Engineer: The target is a galectin from Cyprinoidei, and the site is a patch of strands and adjoining loops. The binder is a nanobody, and numbering runs sequentially along each chain.

Target: IHLFPLQPHYTMPYKSIIYGGVQPGKVIIIQGVISPQAKRICFKLRYITGIALEYSLRFDENVVVCNTYDDGTWGKEEQCGCMPFKRGQPLQVTIFCTHQNFEFFSSGEKVNTYSHRYSNLENIDVLDIHGDVQLSFVQP

Starting binder: EVQLVESGGGLVQPGRSLTLSCAASGFTLSNYYVGWYRQAPGKQRELVAAILDDVTRYADSVKGRFTISRDNAKNSIYLQMNSLRPEDTALYYCAAGSEDGTTSYWGQGTQVTVSS

Analyst: The structures and binding verdicts here are computed, not measured. At the start, binder Y33, Y37 and A50 gather around target I48, while CDR2 covers target I17 and pairs with D125. CDR3 runs past target K44, R46 and Y69.

Engineer: Will the target be bound less tightly after A96->M + D100->W + G101->F?

Analyst: Yes, far less tightly, by prediction. In CDR3, D100 has a backbone hydrogen bond to target K44, while A96 and G101 only graze the surface. The bulkier loop cannot be placed reliably. Crowding is plausible, but no single swap can be blamed.

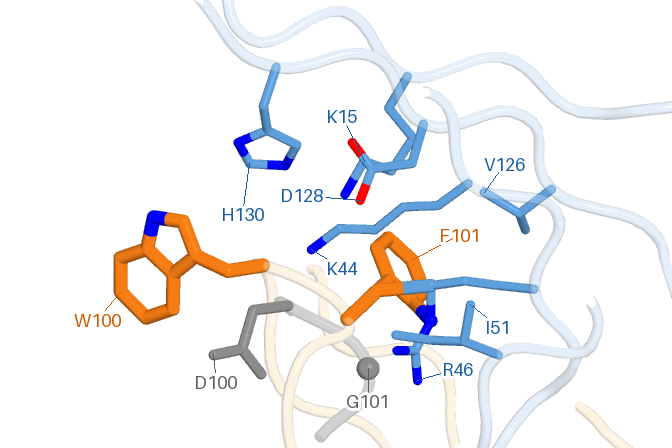
G101->F and D100->W near target K44, R46 and I51, with old side chains gray, new ones orange and target residues blue. In every panel, a dashed line is a polar contact in that particular model; the text follows the consensus of the predictions, so the two can differ.

Engineer: Sort T102->L into one of three bins: stronger binder, weaker binder, or no change.

Analyst: Stronger binder, as modelled, and it becomes the working design. This CDR3 position keeps its backbone hydrogen bond and packing with target Y69, and now reaches W74 too. Leucine's larger nonpolar surface probably suits those rings, outweighing the lost backbone bond between binder G97 and target I48.

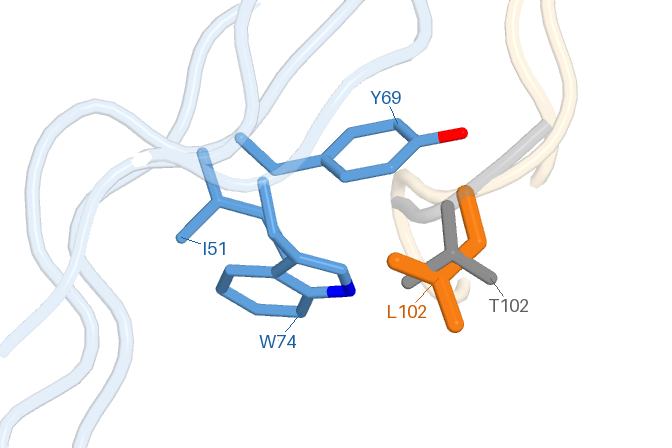
T102->L beside target I51, Y69 and W74.

Engineer: Say we put in V34->D + A95->T + S104->V. Gain, loss, or no real change in binding?

Analyst: A large predicted loss. Binder positions 34 in CDR1 and 95 in CDR3 still brush target I48, and 104 still rests on target T49. Binder S98 and E99 lose their backbone bonds to target R46, though binder G101 gains one. Charge at the usually inward-facing position 34 may disturb the loops, but that swap isn't isolated.

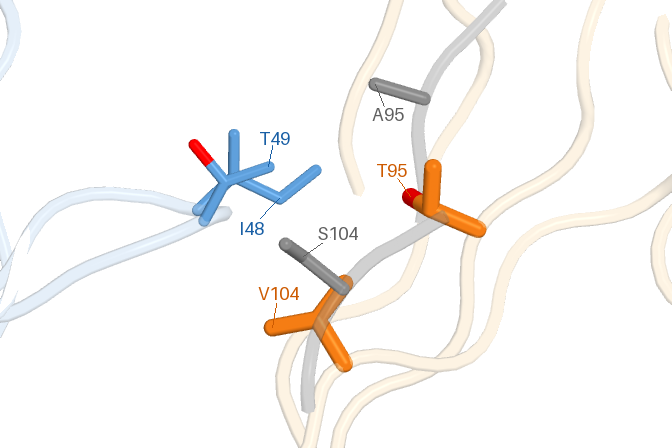
S104->V and A95->T near target I48 and T49.

Engineer: Can you tell me whether G97->N makes this a weaker binder?

Analyst: Yes, a much weaker one in the prediction. This CDR3 glycine hardly meets the target, whereas asparagine hydrogen-bonds to target R46 and lies against I48 and T49. However, binder D53 loses its salt bridge to target K15, and binder S104 leaves T49. Fitting the new side chain may cost contacts elsewhere.

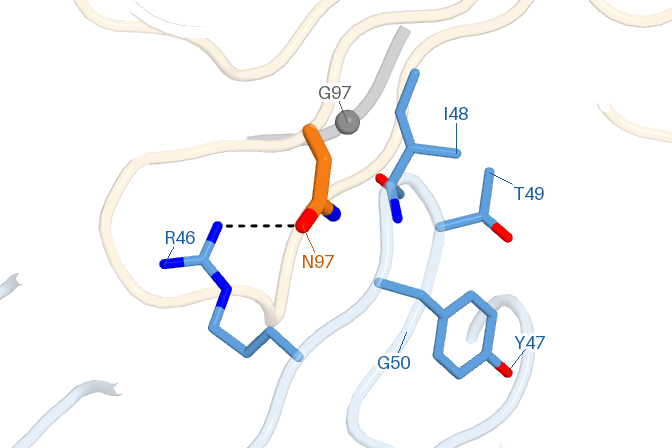
G97->N beside target R46, I48 and T49.

Engineer: Does V55->A make this a better binder?

Analyst: No, predicted binding is about the same, so the working design keeps valine. This CDR2 position gives up target Y19 but retains I17. New hydrogen bonds from binder R57 and S104 to the target backbone may compensate.

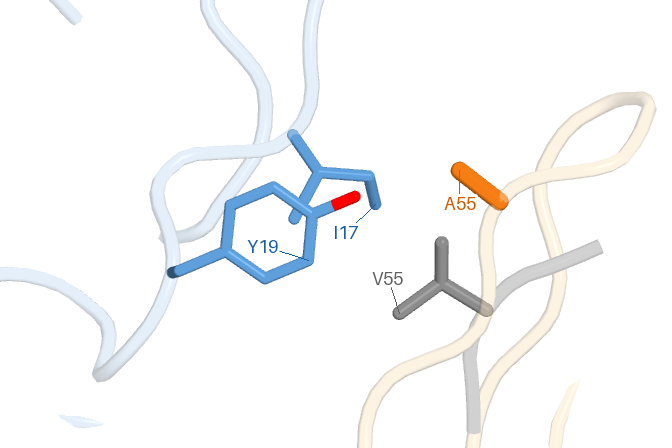
V55->A beside target I17 and Y19.

Engineer: Will the target be held less tightly after N31->G + G97->E + E99->P?

Analyst: Yes, it is expected to be held far less tightly. Beforehand, N31 in CDR1 has no lasting contact, G97 skims the surface, and E99 has a salt bridge to target K15 and a backbone bond to R46. The new design has no dependable placement, so contacts cannot identify the cause.

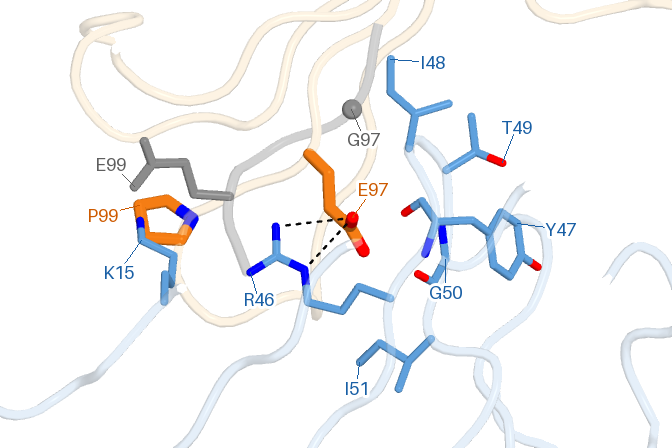
G97->E and E99->P near target K15, R46 and I48.

Engineer: Which bin fits V55->F: stronger, weaker, or no change?

Analyst: Stronger, by prediction, and F55 joins L102 in the working design. Like valine, phenylalanine lies against target I17 and Y19, while binder L52 lets go of I17. The ring may cover this nonpolar patch more fully, though the contacts alone don't explain the gain.

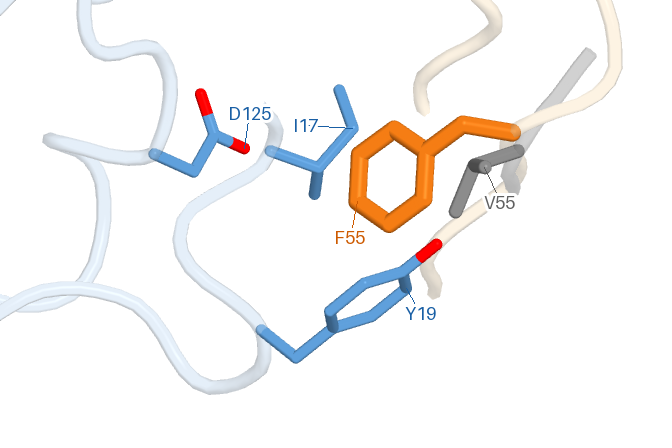
V55->F near target I17, Y19 and D125.

Engineer: Say we introduce G97->N with F55 present. Gain, loss, or no real change?

Analyst: A large computed loss. Asparagine again replaces a glancing contact with a hydrogen bond to target R46 and packing on I48 and T49. Nothing is evidently lost elsewhere this time, so the contacts leave the penalty unexplained.

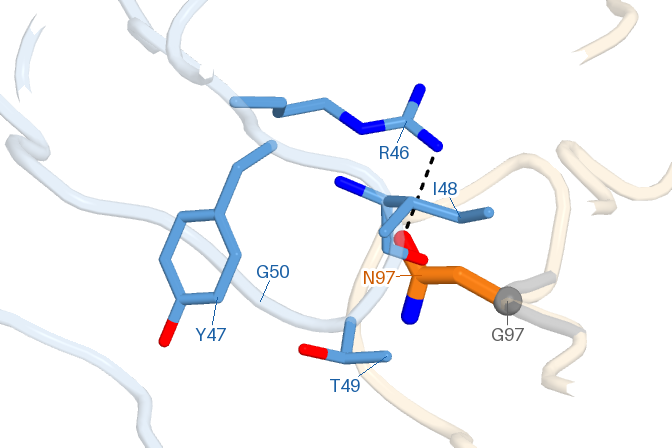
G97->N alongside target R46, I48 and T49.

Engineer: I wonder whether F55->A + G97->N + E99->P makes a weaker binder.

Analyst: Not weaker; predicted stronger, in fact, and all these swaps enter the working design. Binder N97 bonds to target R46 and now to the backbone of I48. Binder P99 keeps the backbone bond to R46 and adds one to target K15. Binder A55 gives up target Y19, while binder L52 spreads onto target K15, S16 and I17. Losses include binder D53's salt bridge. Proline may stiffen CDR3 into a shape that accommodates asparagine, but the credit belongs to the combination.

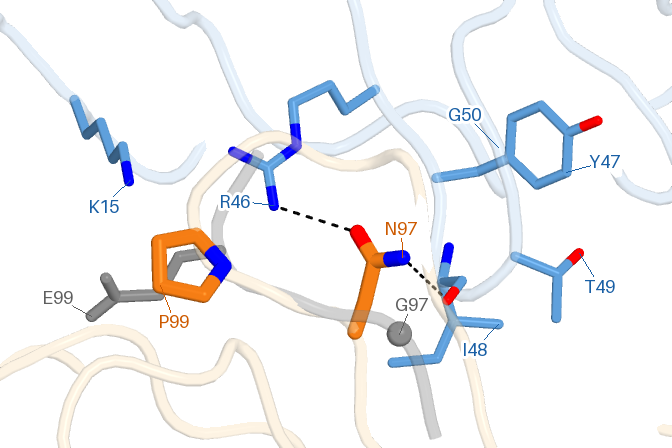
G97->N and E99->P near target K15, R46 and I48.

Engineer: Does R57->K make this a better binder?

Analyst: No, a far worse one, as modelled. Lysine keeps this CDR2 position's salt bridge to target D125, but loses the hydrogen bond to the target's E122 backbone and the packing on G20 and D125. Charge alone seems insufficient, as arginine's broad, flat tip can serve several partners at once.

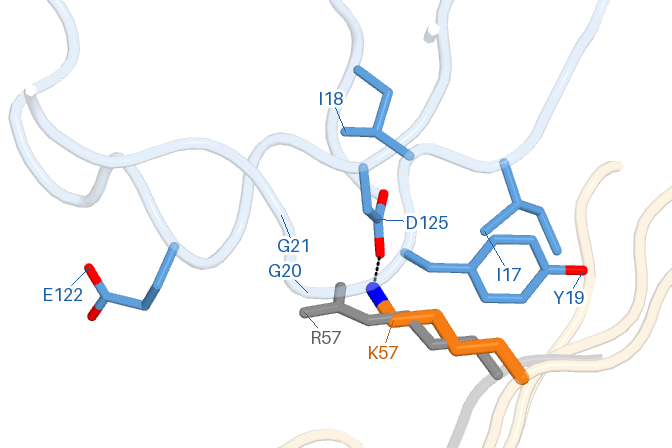
R57->K among target I17, G20, E122 and D125.

Engineer: Will the target be bound less tightly after A55->Y?

Analyst: Yes, much less tightly in the prediction. Tyrosine adds contact with target Y19 and a hydrogen bond to D125, but binder R57 comes off target I17 and G20, and binder L52 off target S16. Phenylalanine helps in an earlier design, so the trouble may be the hydroxyl or the changed surroundings more than size itself.

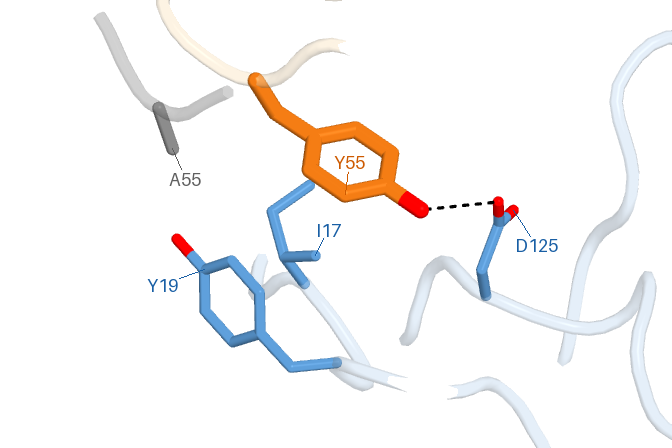
A55->Y near target I17, Y19 and D125.

Engineer: Sort N97->D: stronger binder, weaker binder, or no change.

Analyst: A far weaker binder, by prediction. Aspartate forms a salt bridge with target R46 but loses the bond to the I48 backbone, and binder Y33 also slips off I48. Asparagine's amide can donate a hydrogen bond where aspartate cannot, which may matter more here than pairing charges.

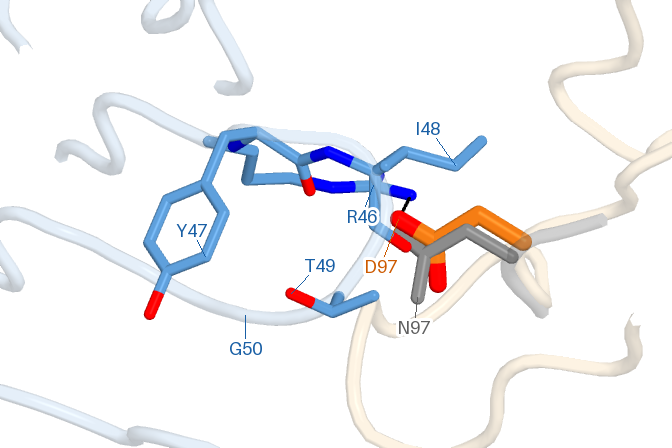
N97->D beside target R46, Y47 and I48.

Engineer: Say we build in A96->M + G101->Y + L102->M. Gain, loss, or no real change?

Analyst: A large modelled loss. Small CDR3 residues at the target's edge become bulky, and the leucine on target Y69 and W74 becomes a more flexible methionine. No trustworthy pose emerges. The loop may lack room, though the swaps' effects can't be separated.

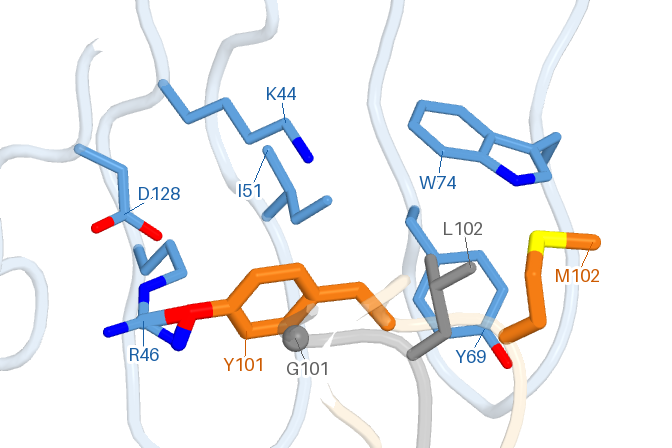
G101->Y and L102->M near target R46, Y69 and W74.

Engineer: Can you tell me whether L52->F weakens the binder?

Analyst: Yes, predicted binding is far weaker. This CDR2 leucine fits against target K15, S16, I17 and V126, whereas phenylalanine keeps only K15 and V126. Binder R57 shifts toward target N123, and binder N97 loses its bond to the target's I48 backbone. The rigid ring probably fits poorly along this strand.

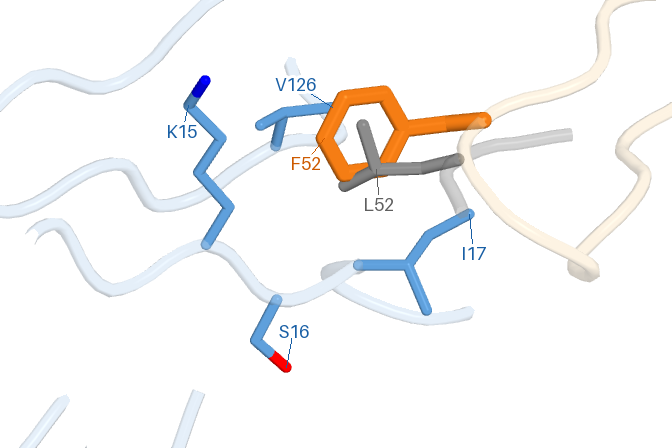
L52->F beside target K15, S16, I17 and V126.

Engineer: Does A96->L + D100->N + L102->D make a better binder?

Analyst: No, it is expected to be far worse. These CDR3 swaps enlarge the alanine near target I48, neutralize the residue bonded to target K44, and put charge where leucine meets target Y69 and W74. Aspartate seems ill suited to those rings, but without a reliable pose the cause stays open.

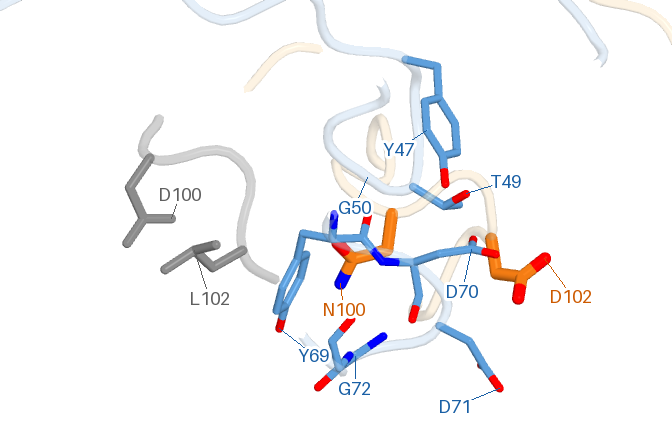
D100->N and L102->D, laid onto the earlier design's pose, near target T49, Y69 and D71.

Engineer: Will the target be held less tightly after Y33->Q + S98->Y + L102->M?

Analyst: Yes, far less tightly, as computed. Y33 in CDR1 rests on target I48, D125 and V126 and hydrogen-bonds to D125. In CDR3, S98 has a backbone bond to target R46, and L102 covers the aromatic patch. Removing the Y33 ring could be costly, but the swaps come together and yield no credible pose.

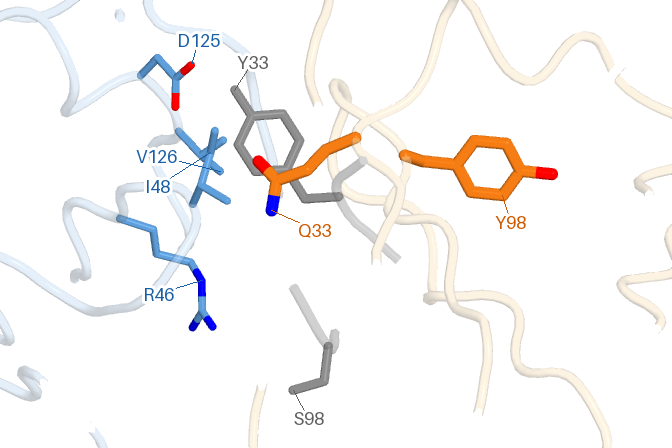
Y33->Q and S98->Y near target R46, I48, D125 and V126.

Engineer: Which bin fits S104->V: stronger, weaker, or no change?

Analyst: Much weaker, by prediction. Either side chain at this CDR3 position sits against target T49, and the only contact lost is between binder R57 and target G20. That hardly explains the size of the drop, though a small polar residue may suit this spot better.

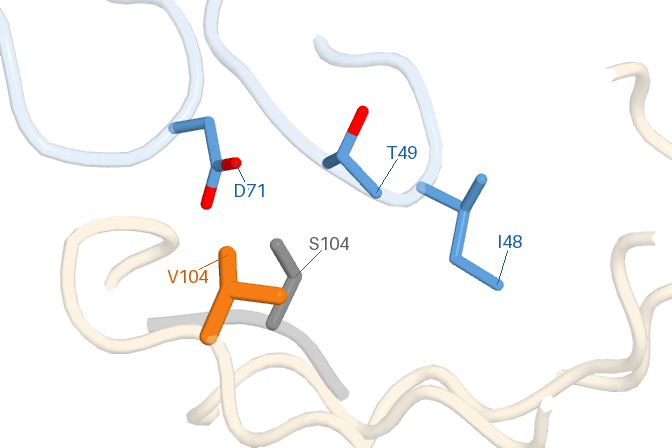
S104->V near target I48, T49 and D71.

Engineer: Which design comes out best overall?

Analyst: The working design with V55->A + G97->N + E99->P + T102->L. It is predicted to bind far better than the start, and its interface is modelled with confidence.

Sequence: EVQLVESGGGLVQPGRSLTLSCAASGFTLSNYYVGWYRQAPGKQRELVAAILDDATRYADSVKGRFTISRDNAKNSIYLQMNSLRPEDTALYYCAANSPDGLTSYWGQGTQVTVSS

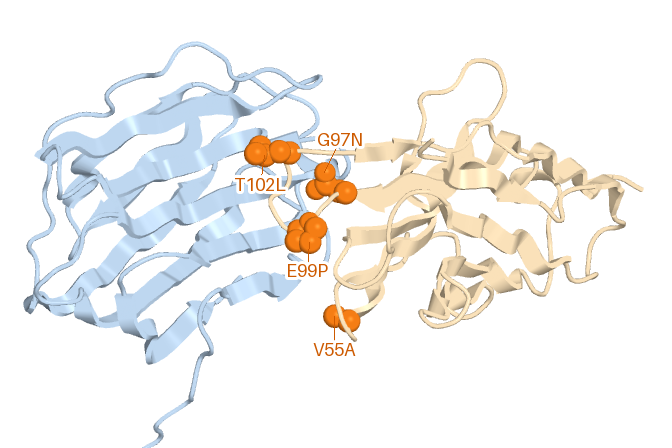
The whole final complex, with the target pale blue, the binder pale orange and side chains that differ from the start as orange spheres.

Engineer: What does this target want from a binder?

Analyst: The predictions favor aromatic cover for target I48 and T49, supplied by binder Y33, Y37 and W106, though none is varied alone. In CDR2 they favor leucine at 52 along target K15 to I17, and arginine at 57 to reach both target D125 and the E122 backbone. In CDR3 they favor leucine at 102 against target Y69 and W74, serine at 104, and backbone bonds to target K15, K44 and R46. Context matters: binder position 55 benefits from phenylalanine earlier on, while asparagine at 97 is favored only alongside A55 and P99.

They disfavor lysine at binder position 57, phenylalanine at 52, tyrosine at 55, aspartate at 97 and valine at 104, as well as combinations that add bulk at 96 and 101. An added hydrogen bond or salt bridge does not by itself improve predicted binding here, so check what its neighbors lose.